Q: What chemical problem does this site pose for a binder?

A: The target is a DRBM domain-containing protein from sordariomyceta, possibly just one domain of it. The site lies mostly on strands, where leucines and tyrosines mingle with glutamates and arginines. A binder has to cover greasy side chains while accommodating both kinds of charge close by. The structures and binding outcomes here are all computed, and none has been tested by experiment.

Q: The binder is a nanobody, and residues are numbered sequentially along each chain, with no antibody scheme.

The target is: MGGFYMAYLESLCRRRGWRDPLYETYRSSSGYTCLVLVNGREYQTDLAYESDGLAQENAAMRAFMVCRNFSVNGAKK

The starting design, our first lead, is: EVQLVESGGGLVQAGGSLRLSCVASGITIGNNAMAWYRQPPGNERDWVATILRISTYYADSVKGRFTVSRDNAKNTLYLQMNSLEPEDTATYYCWDYRNEIWGQGTLVTVSS

Predicted starting complex, target first:
């Protein structure tokens, strides 16, 4: 289970001067979903997952894929 | 028209308490991630606290002294500030992560 994207996202945030990502996991009838806040924006899981950790990793991956393409600007949110 | 309006600031002695309010209009804050920031005189805006749907997060400098909460029936975000110190002197702003809007600010001055 590793948490690769959670680690990648944390590293990206630190290199950009952004605060560490903040996560919240939700339980539903379909499984687990997750919200992550990165640089003033919300990112969420694409699907429900079988565990908190899988939902967190997916939310992190989705945030990382978007945020890696942003221009660096130093604004903090 | 979408607005966040902070209130509750004022002059308080060190060790005192204040409760700030941030009333939203034109939007429903509901489950939005929301935050409090502060800008000390002559300095940049610093993060203070964030509330997601339920989870709360705090800057180290305020942890244990400040509490963020919300009342969805009143469309209002709160910041309870206890054990205030002179370094807490700042203009306090609320932030809505989803709508990406700031409030106008409310001034807190803590005297020693």
């Amino acid at each position: 289970m590793g948490g690769f994207y959670m680690a990648y996202l944390e590293s990206l945030c630190r290199r950009r001067g952004w605060r560490d990502p903040l996560y919240e996991t939700y339980r539903s009838s379909s499984g687990y979903t997750c919200l992550v806040l990165v640089n003033g924006r919300e990112y969420q899981t694409d699907l429900a997952y079988e565990s908190d950790g899988l939902a967190q990793e997916n939310a992190a991956m989705r945030a990382f894929m978007v945020c890696r393409n942003f221009s660096v600007n130093g604004a903090k949110k | 028209e979408v607005q966040l309006v902070e209130s509750g600031g004022g002059l308080v002695q060190a060790g005192g308490s204040l409760r700030l309010s941030c009333v939203a209009s034109g939007i429903t804050i509901g489950n939005n991630a929301m935050a409090w920031y502060r800008q000390p005189p002559g300095n940049e805006r610093d993060w203070v606290a964030t509330i997601l749907r339920i989870s709360t997060y705090y800057a180290d400098s305020v942890k244990g002294r400040f509490t963020v909460s919300r009342d969805n029936a009143k469309n209002t975000l709160y910041l309870q500030m206890n054990s205030l110190e002179p370094e807490d002197t700042a203009t306090y702003y609320c932030w809505d992560y989803r709508n990406e809007i700031w409030g106008q600010g409310t001034l807190v001055t803590v005297s020693s």

What does Y97F in CDR3 do?

A: Predicted binding is about unchanged. The binder's Tyr97 packs against the target's Leu37 and Gly40 and hydrogen-bonds to its Arg19. Phenylalanine keeps the packing and gives up the bond, which suggests the hydroxyl adds little. The starting design remains the current lead.

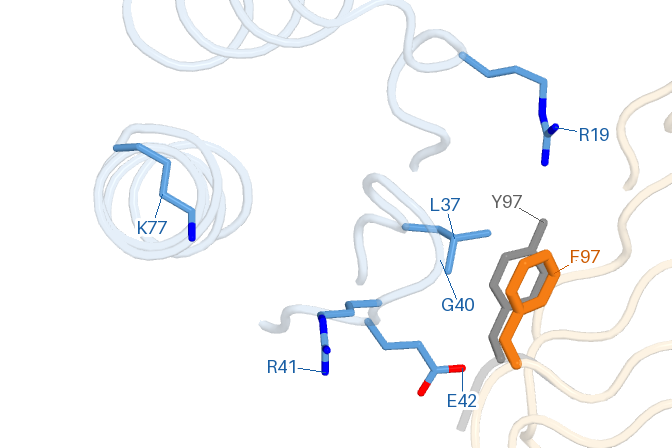
Y97F is shown near the target's Arg19, Leu37 and Gly40, with the old side chain gray, the new one orange and target residues blue. In every panel, a dashed line is a polar contact in that particular model; a bond that most other predictions lack is treated as absent in the text.

Q: And L52F with R53D, both in CDR2?

A: This variant is predicted to bind far more weakly, with no reliable placement on the target. Leu52 rests on the target's Glu24, Leu35 and Leu37, while Arg53 bonds to Glu24 through its backbone and lies against the target's Tyr26. A bulky ring may not fit, and aspartate may be repelled by nearby glutamates, but the effects can't be separated.

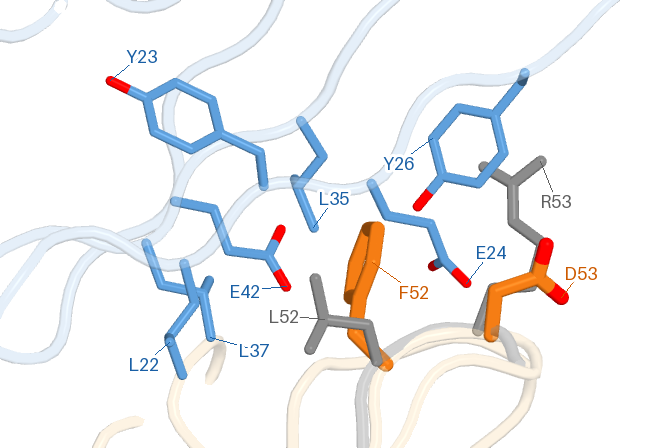
L52F and R53D are overlaid on the earlier pose, near the target's Glu24, Tyr26, Leu35 and Leu37.

Q: What about L52N alone?

A: The modelled interaction gets much weaker, and the complex has no dependable arrangement. Asparagine is close to leucine in size, so the likely trouble is putting a polar amide against the target's Leu35 and Leu37.

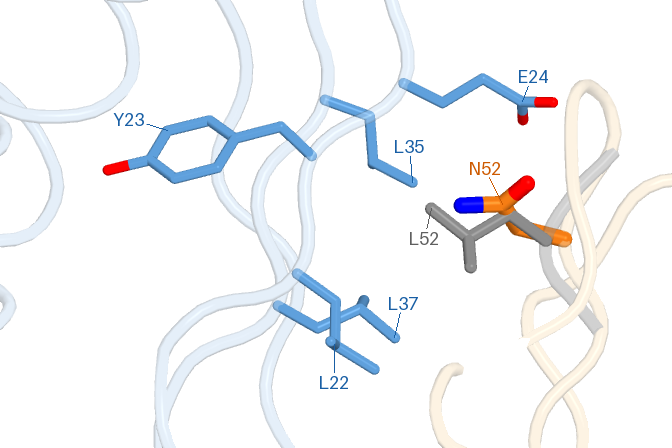
L52N is overlaid on the earlier pose, beside the target's Glu24, Leu35 and Leu37.

Q: How does R53W fare together with E100D in CDR3?

A: It is predicted to bind worse. Trp53 keeps arginine's contacts with the target's Glu24 and Tyr26, but the shorter Asp100 loses the salt bridge Glu100 makes to the target's Arg41. That loss may contribute, though the tryptophan could share the blame.

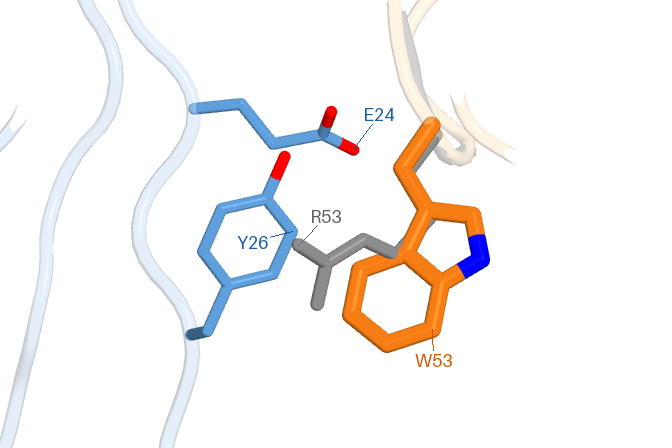
R53W is shown with the target's Glu24 and Tyr26.

Q: What happens with Y97L?

A: Predicted binding weakens. Leucine still touches the target's Leu37 and Gly40, without the Arg19 bond. Elsewhere, the binder's Ala33 comes away from Leu37, and its Arg98 loses a salt bridge to the target's Glu42. Since phenylalanine is tolerated, the flat ring probably helps seat these neighbors.

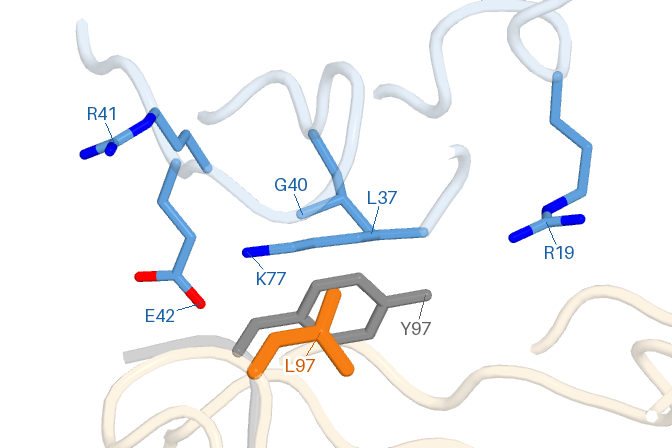
Y97L is shown among the target's Arg19, Leu37, Gly40 and Glu42.

Q: And S55G, in CDR2?

A: The variant is predicted to bind much worse. Ser55 packs against the target's Glu24 and hydrogen-bonds to it through both backbone and side chain; with glycine, no convincing complex emerges. Removing the side chain takes away packing and may leave the loop too flexible.

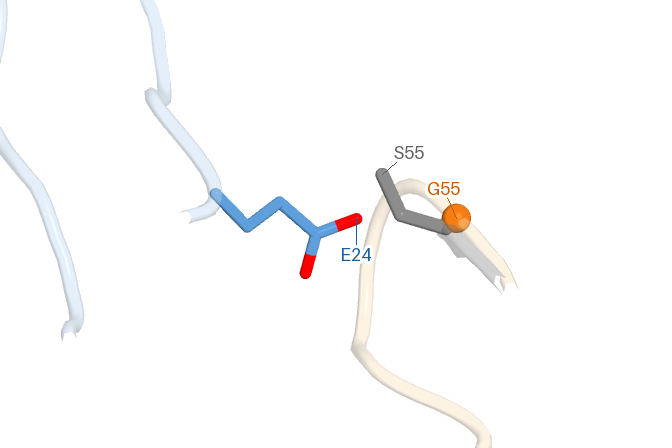
S55G is overlaid on the earlier pose, next to the target's Glu24.

Q: What does S55I do at the same position?

A: It is predicted to bind more tightly, and becomes the current lead. Isoleucine gives up the hydroxyl's bond to the target's Glu24 but keeps the backbone bond and the packing. Its branched side chain may cover glutamate's methylene groups better and favor an extended backbone.

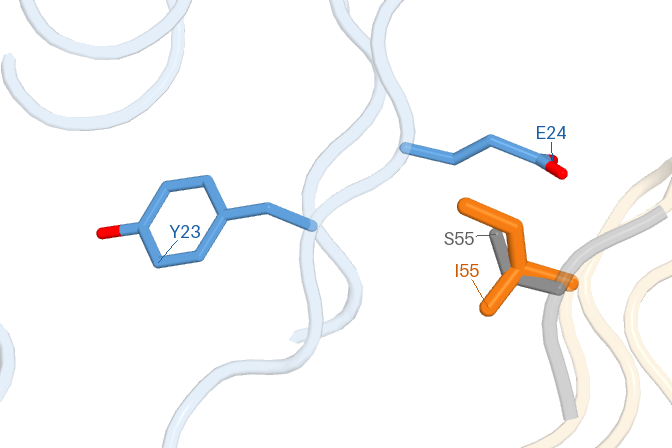
S55I is shown beside the target's Tyr23 and Glu24.

Q: With Ile55 in place, what about L52F and I54P?

A: The modelled interaction gets far weaker, leaving the binder's position uncertain. In the current lead, Leu52 nestles among the target's Leu22, Tyr23, Glu24, Leu35 and Leu37, and Ile54 bonds to Glu24 through its backbone. Phenylalanine may crowd that patch, while proline lacks an amide hydrogen and constrains the chain. Either could be responsible.

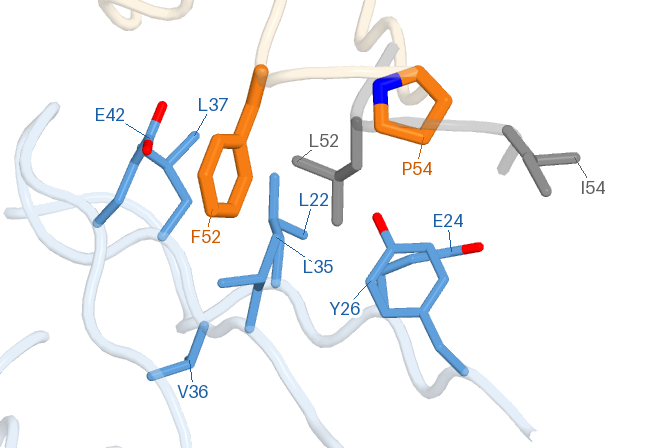
L52F and I54P are shown near the target's Leu22, Glu24, Leu35 and Leu37.

Q: And R53W paired with Y97K?

A: Binding is predicted to be much weaker, with no trustworthy docking. The pair alters Arg53, which lies on the target's Tyr26, and Tyr97, which covers its Leu37 and Gly40. An earlier variant docks with Trp53, so suspicion leans toward lysine, which swaps a ring for a charge near the target's arginines. This pair can't settle it.

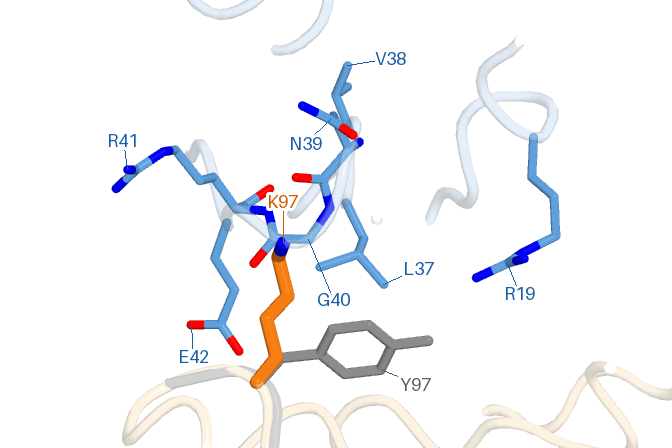
Y97K is overlaid on the earlier pose, near the target's Arg19, Leu37, Gly40 and Arg41.

Q: What do T28N and N32R do in CDR1?

A: Together they are predicted to bind better, and both carry forward into the current lead. Position 28 has no stable target contact before or after, and Arg32, like Asn32, only grazes the target's Glu42. The change appears in CDR2: Arg53 gains a salt bridge to Glu42 and packs on the target's Leu35, which Leu52 leaves. The effect looks indirect, and neither mutation can be credited alone.

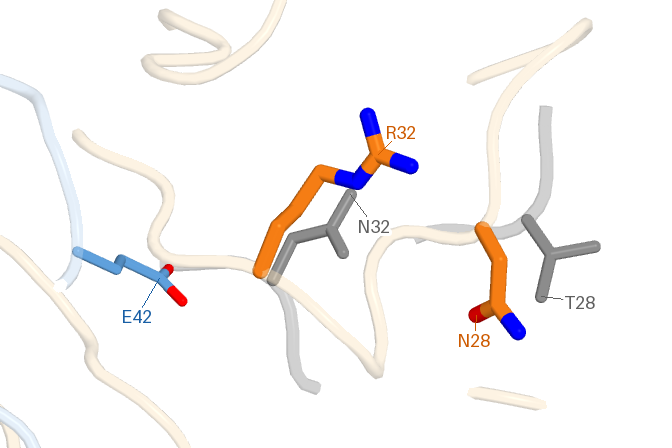
N32R and T28N are shown with the target's Glu42.

Q: How does L52I compare with this lead?

A: It is predicted to bind far worse, and the binder finds no clear seat. Leu52 fits against the target's Leu22, Tyr23, Glu24 and Leu37. Isoleucine is just as greasy but branches closer to the backbone, so shape seems to matter here as well as hydrophobicity.

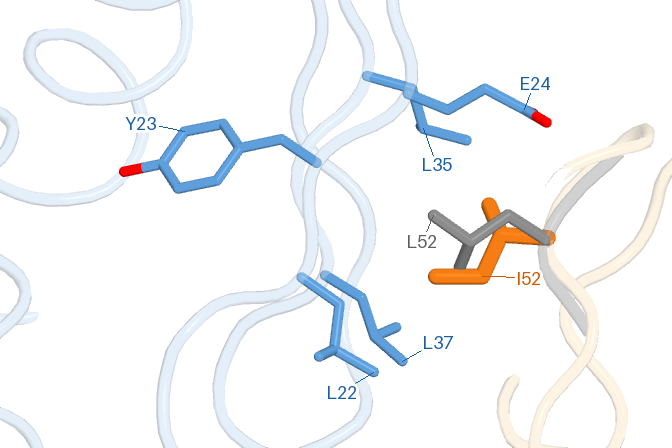
L52I is overlaid on the earlier pose, among the target's Leu22, Tyr23, Glu24 and Leu37.

Q: What about restoring serine with I55S?

A: The modelled interaction gets much weaker. Serine regains its side-chain bond to the target's Glu24, but Arg53 loses both the Glu42 salt bridge and its contact with Leu35, which returns to Leu52. Ile55 seems to support the loop arrangement that lets Arg53 reach them.

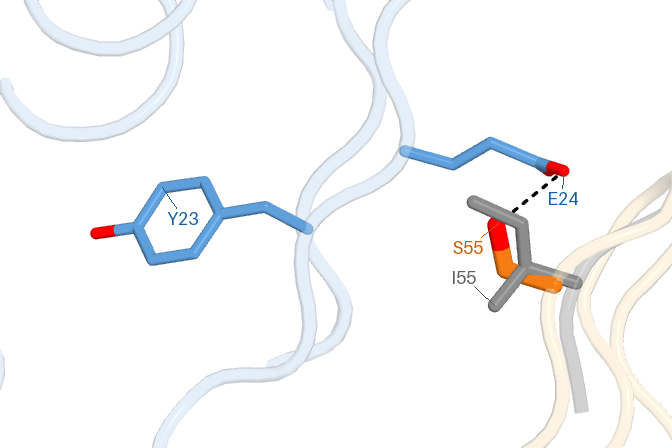
I55S is shown beside the target's Tyr23 and Glu24.

Q: And T50K with R53I, both in CDR2?

A: This pair is predicted to bind far more weakly. Thr50 packs against the target's Leu22, whereas Lys50 puts a positive charge near its Arg19. Ile53 retains the Glu24 and Tyr26 contacts but loses Leu35 and cannot form the Glu42 salt bridge. Leu52 also shifts from Leu22 to Leu35, while the binder's Ala33 and Tyr97 pick up the target's Leu35 and Arg41, respectively. That packing apparently can't offset the less favorable charges.

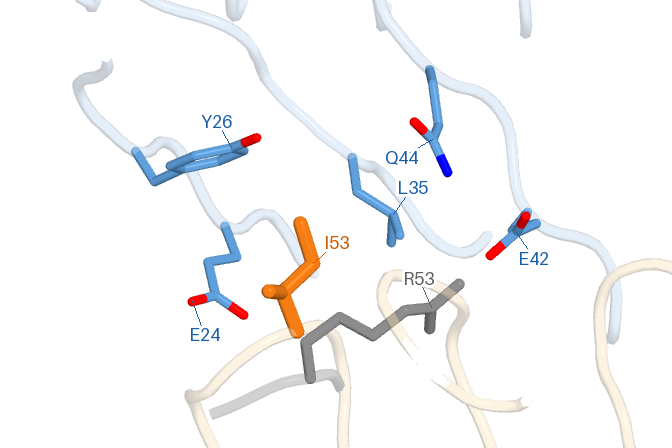
R53I is shown near the target's Glu24, Tyr26, Leu35 and Glu42.

Q: What comes of combining L52I with Y57F?

A: Predicted binding falls sharply, and no credible complex forms. The binder's Tyr57, in CDR2, lies on the target's Leu22 and hydrogen-bonds to the backbone of its Tyr23, a bond that phenylalanine's ring can't make. But L52I alone already unsettles the docking, so this says little about position 57.

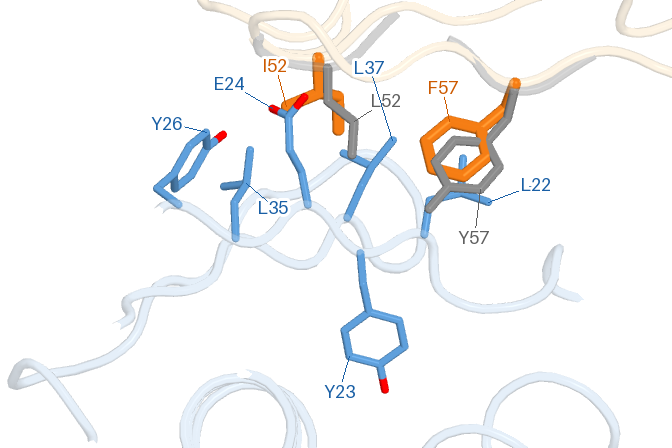
L52I and Y57F are overlaid on the earlier pose, near the target's Leu22, Tyr23, Glu24 and Leu37.

Q: And T50K with E100D?

A: The variant is predicted to bind much worse, without a well-defined position. Glu100 only brushes the target's Arg41 in the current lead, so shortening it seems the smaller change. Lys50, replacing threonine's contact on Leu22 with a charge near Arg19, is the likelier cause, though it never appears alone.

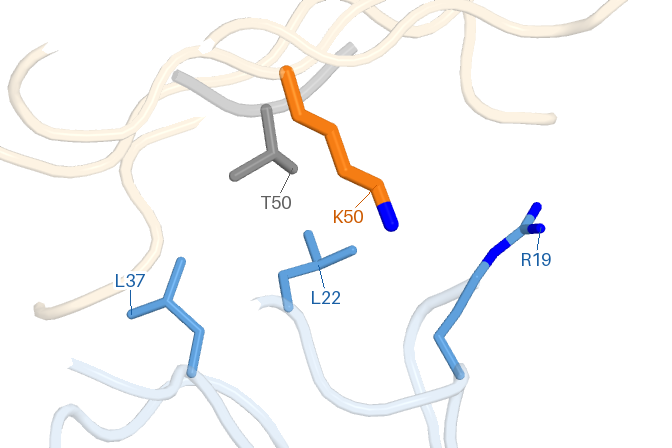
T50K is shown with the target's Arg19, Leu22 and Leu37.

Q: What does Y57F do by itself?

A: The modelled interaction gets far weaker. The ring still rests on the target's Leu22, but the bond to the Tyr23 backbone disappears. Arg53 also loses Glu42 and Leu35, and Leu52 takes Leu35 back. Unlike the hydroxyl of Tyr97, this one appears to anchor its loop.

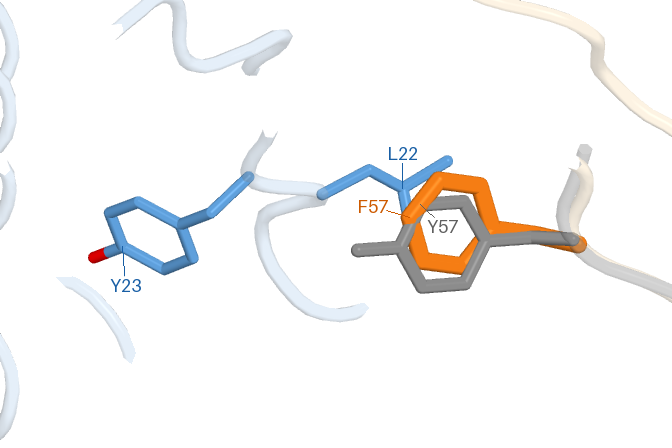
Y57F is shown beside the target's Leu22 and Tyr23.

Q: How about G30S in CDR1, together with I55S?

A: It is predicted to bind much more weakly. Neither glycine nor serine at position 30 holds a contact with the target. Ser55 bonds to Glu24 while Arg53 lets go of Glu42 and Leu35, just as with I55S alone, so that mutation is probably enough to explain the result.

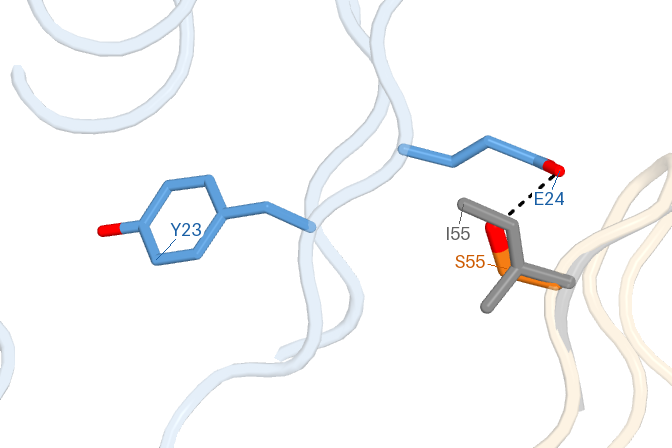
I55S is shown with the target's Tyr23 and Glu24.

Q: And T50S with Y97W?

A: Far weaker binding is predicted, and the docking becomes uncertain. Serine removes a methyl group from a residue that packs on the target's Leu22, while tryptophan enlarges the ring over its Leu37 and Gly40. A gap at one spot or crowding at the other is plausible, but neither is isolated.

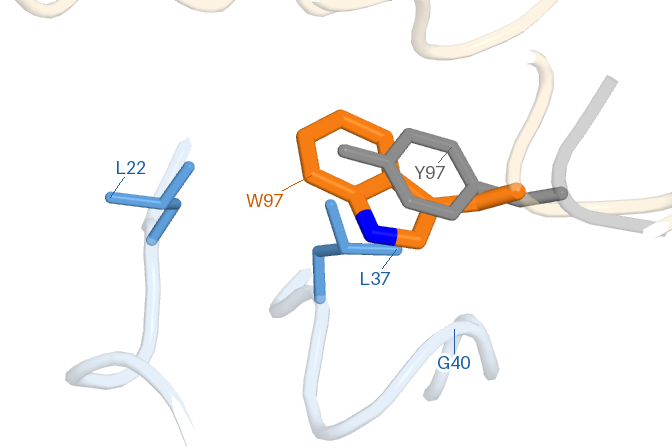
Y97W is shown near the target's Leu22, Leu37 and Gly40.

Q: What about I54E with I55S?

A: This variant is predicted to bind far worse. Glu54 keeps the backbone bond to the target's Glu24 but brings a like charge close to it. Ser55 restores its hydroxyl bond, and Arg53 again loses Glu42 and Leu35. Repulsion may add to the cost, although I55S alone already causes a large predicted drop.

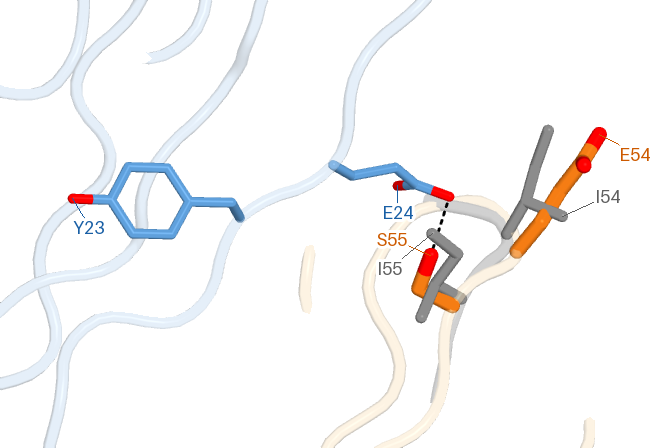
I55S and I54E are shown beside the target's Tyr23 and Glu24.

Q: Which design comes out best overall?

A: The one carrying S55I, T28N and N32R, which is predicted to bind far more tightly than the starting design, with a confidently modelled interface.

Its sequence is: EVQLVESGGGLVQAGGSLRLSCVASGINIGNRAMAWYRQPPGNERDWVATILRIITYYADSVKGRFTVSRDNAKNTLYLQMNSLEPEDTATYYCWDYRNEIWGQGTLVTVSS

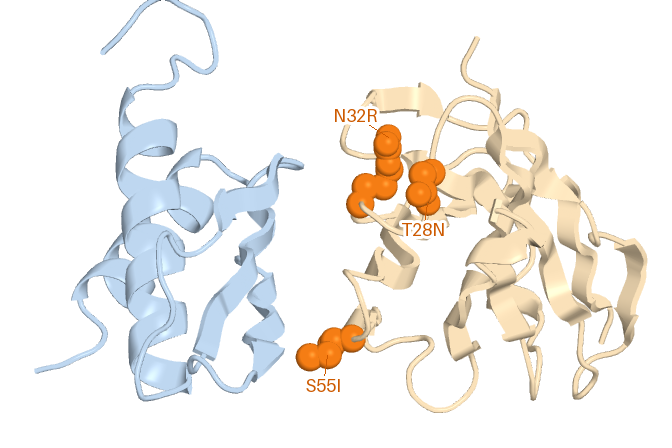
The whole final complex is shown with the target pale blue, the binder pale orange and the side chains that differ from the start as orange spheres.

Q: So what does this target want from a binder?

A: The predictions favor a CDR2 whose backbone, at positions 53 to 55, hydrogen-bonds to the target's Glu24. They favor leucine specifically at 52, against the target's Leu22 and Leu37, and isoleucine over serine or glycine at 55. Arg53 supplies a long side chain that packs on the target's Tyr26 and Leu35 and pairs with Glu42, a bridge that appears with Asn28 and Arg32 together. Position 57 needs tyrosine's hydroxyl for the target's Tyr23 backbone, while at 97 a six-membered ring over Leu37 and Gly40 seems sufficient. The binder's Ala33, Trp47 and Thr50 complete the interface, on the target's Leu37, Arg19 and Leu22, respectively.

The predictions argue against reshaping Leu52, shrinking Ile55 or removing the Tyr57 hydroxyl. More tentatively, since these come only in pairs, they disfavor lysine at 50 or 97, acids at 53 or 54, and proline at 54. A hydrogen bond appears worth keeping when it helps hold the loop in place, so each has to be judged in its setting.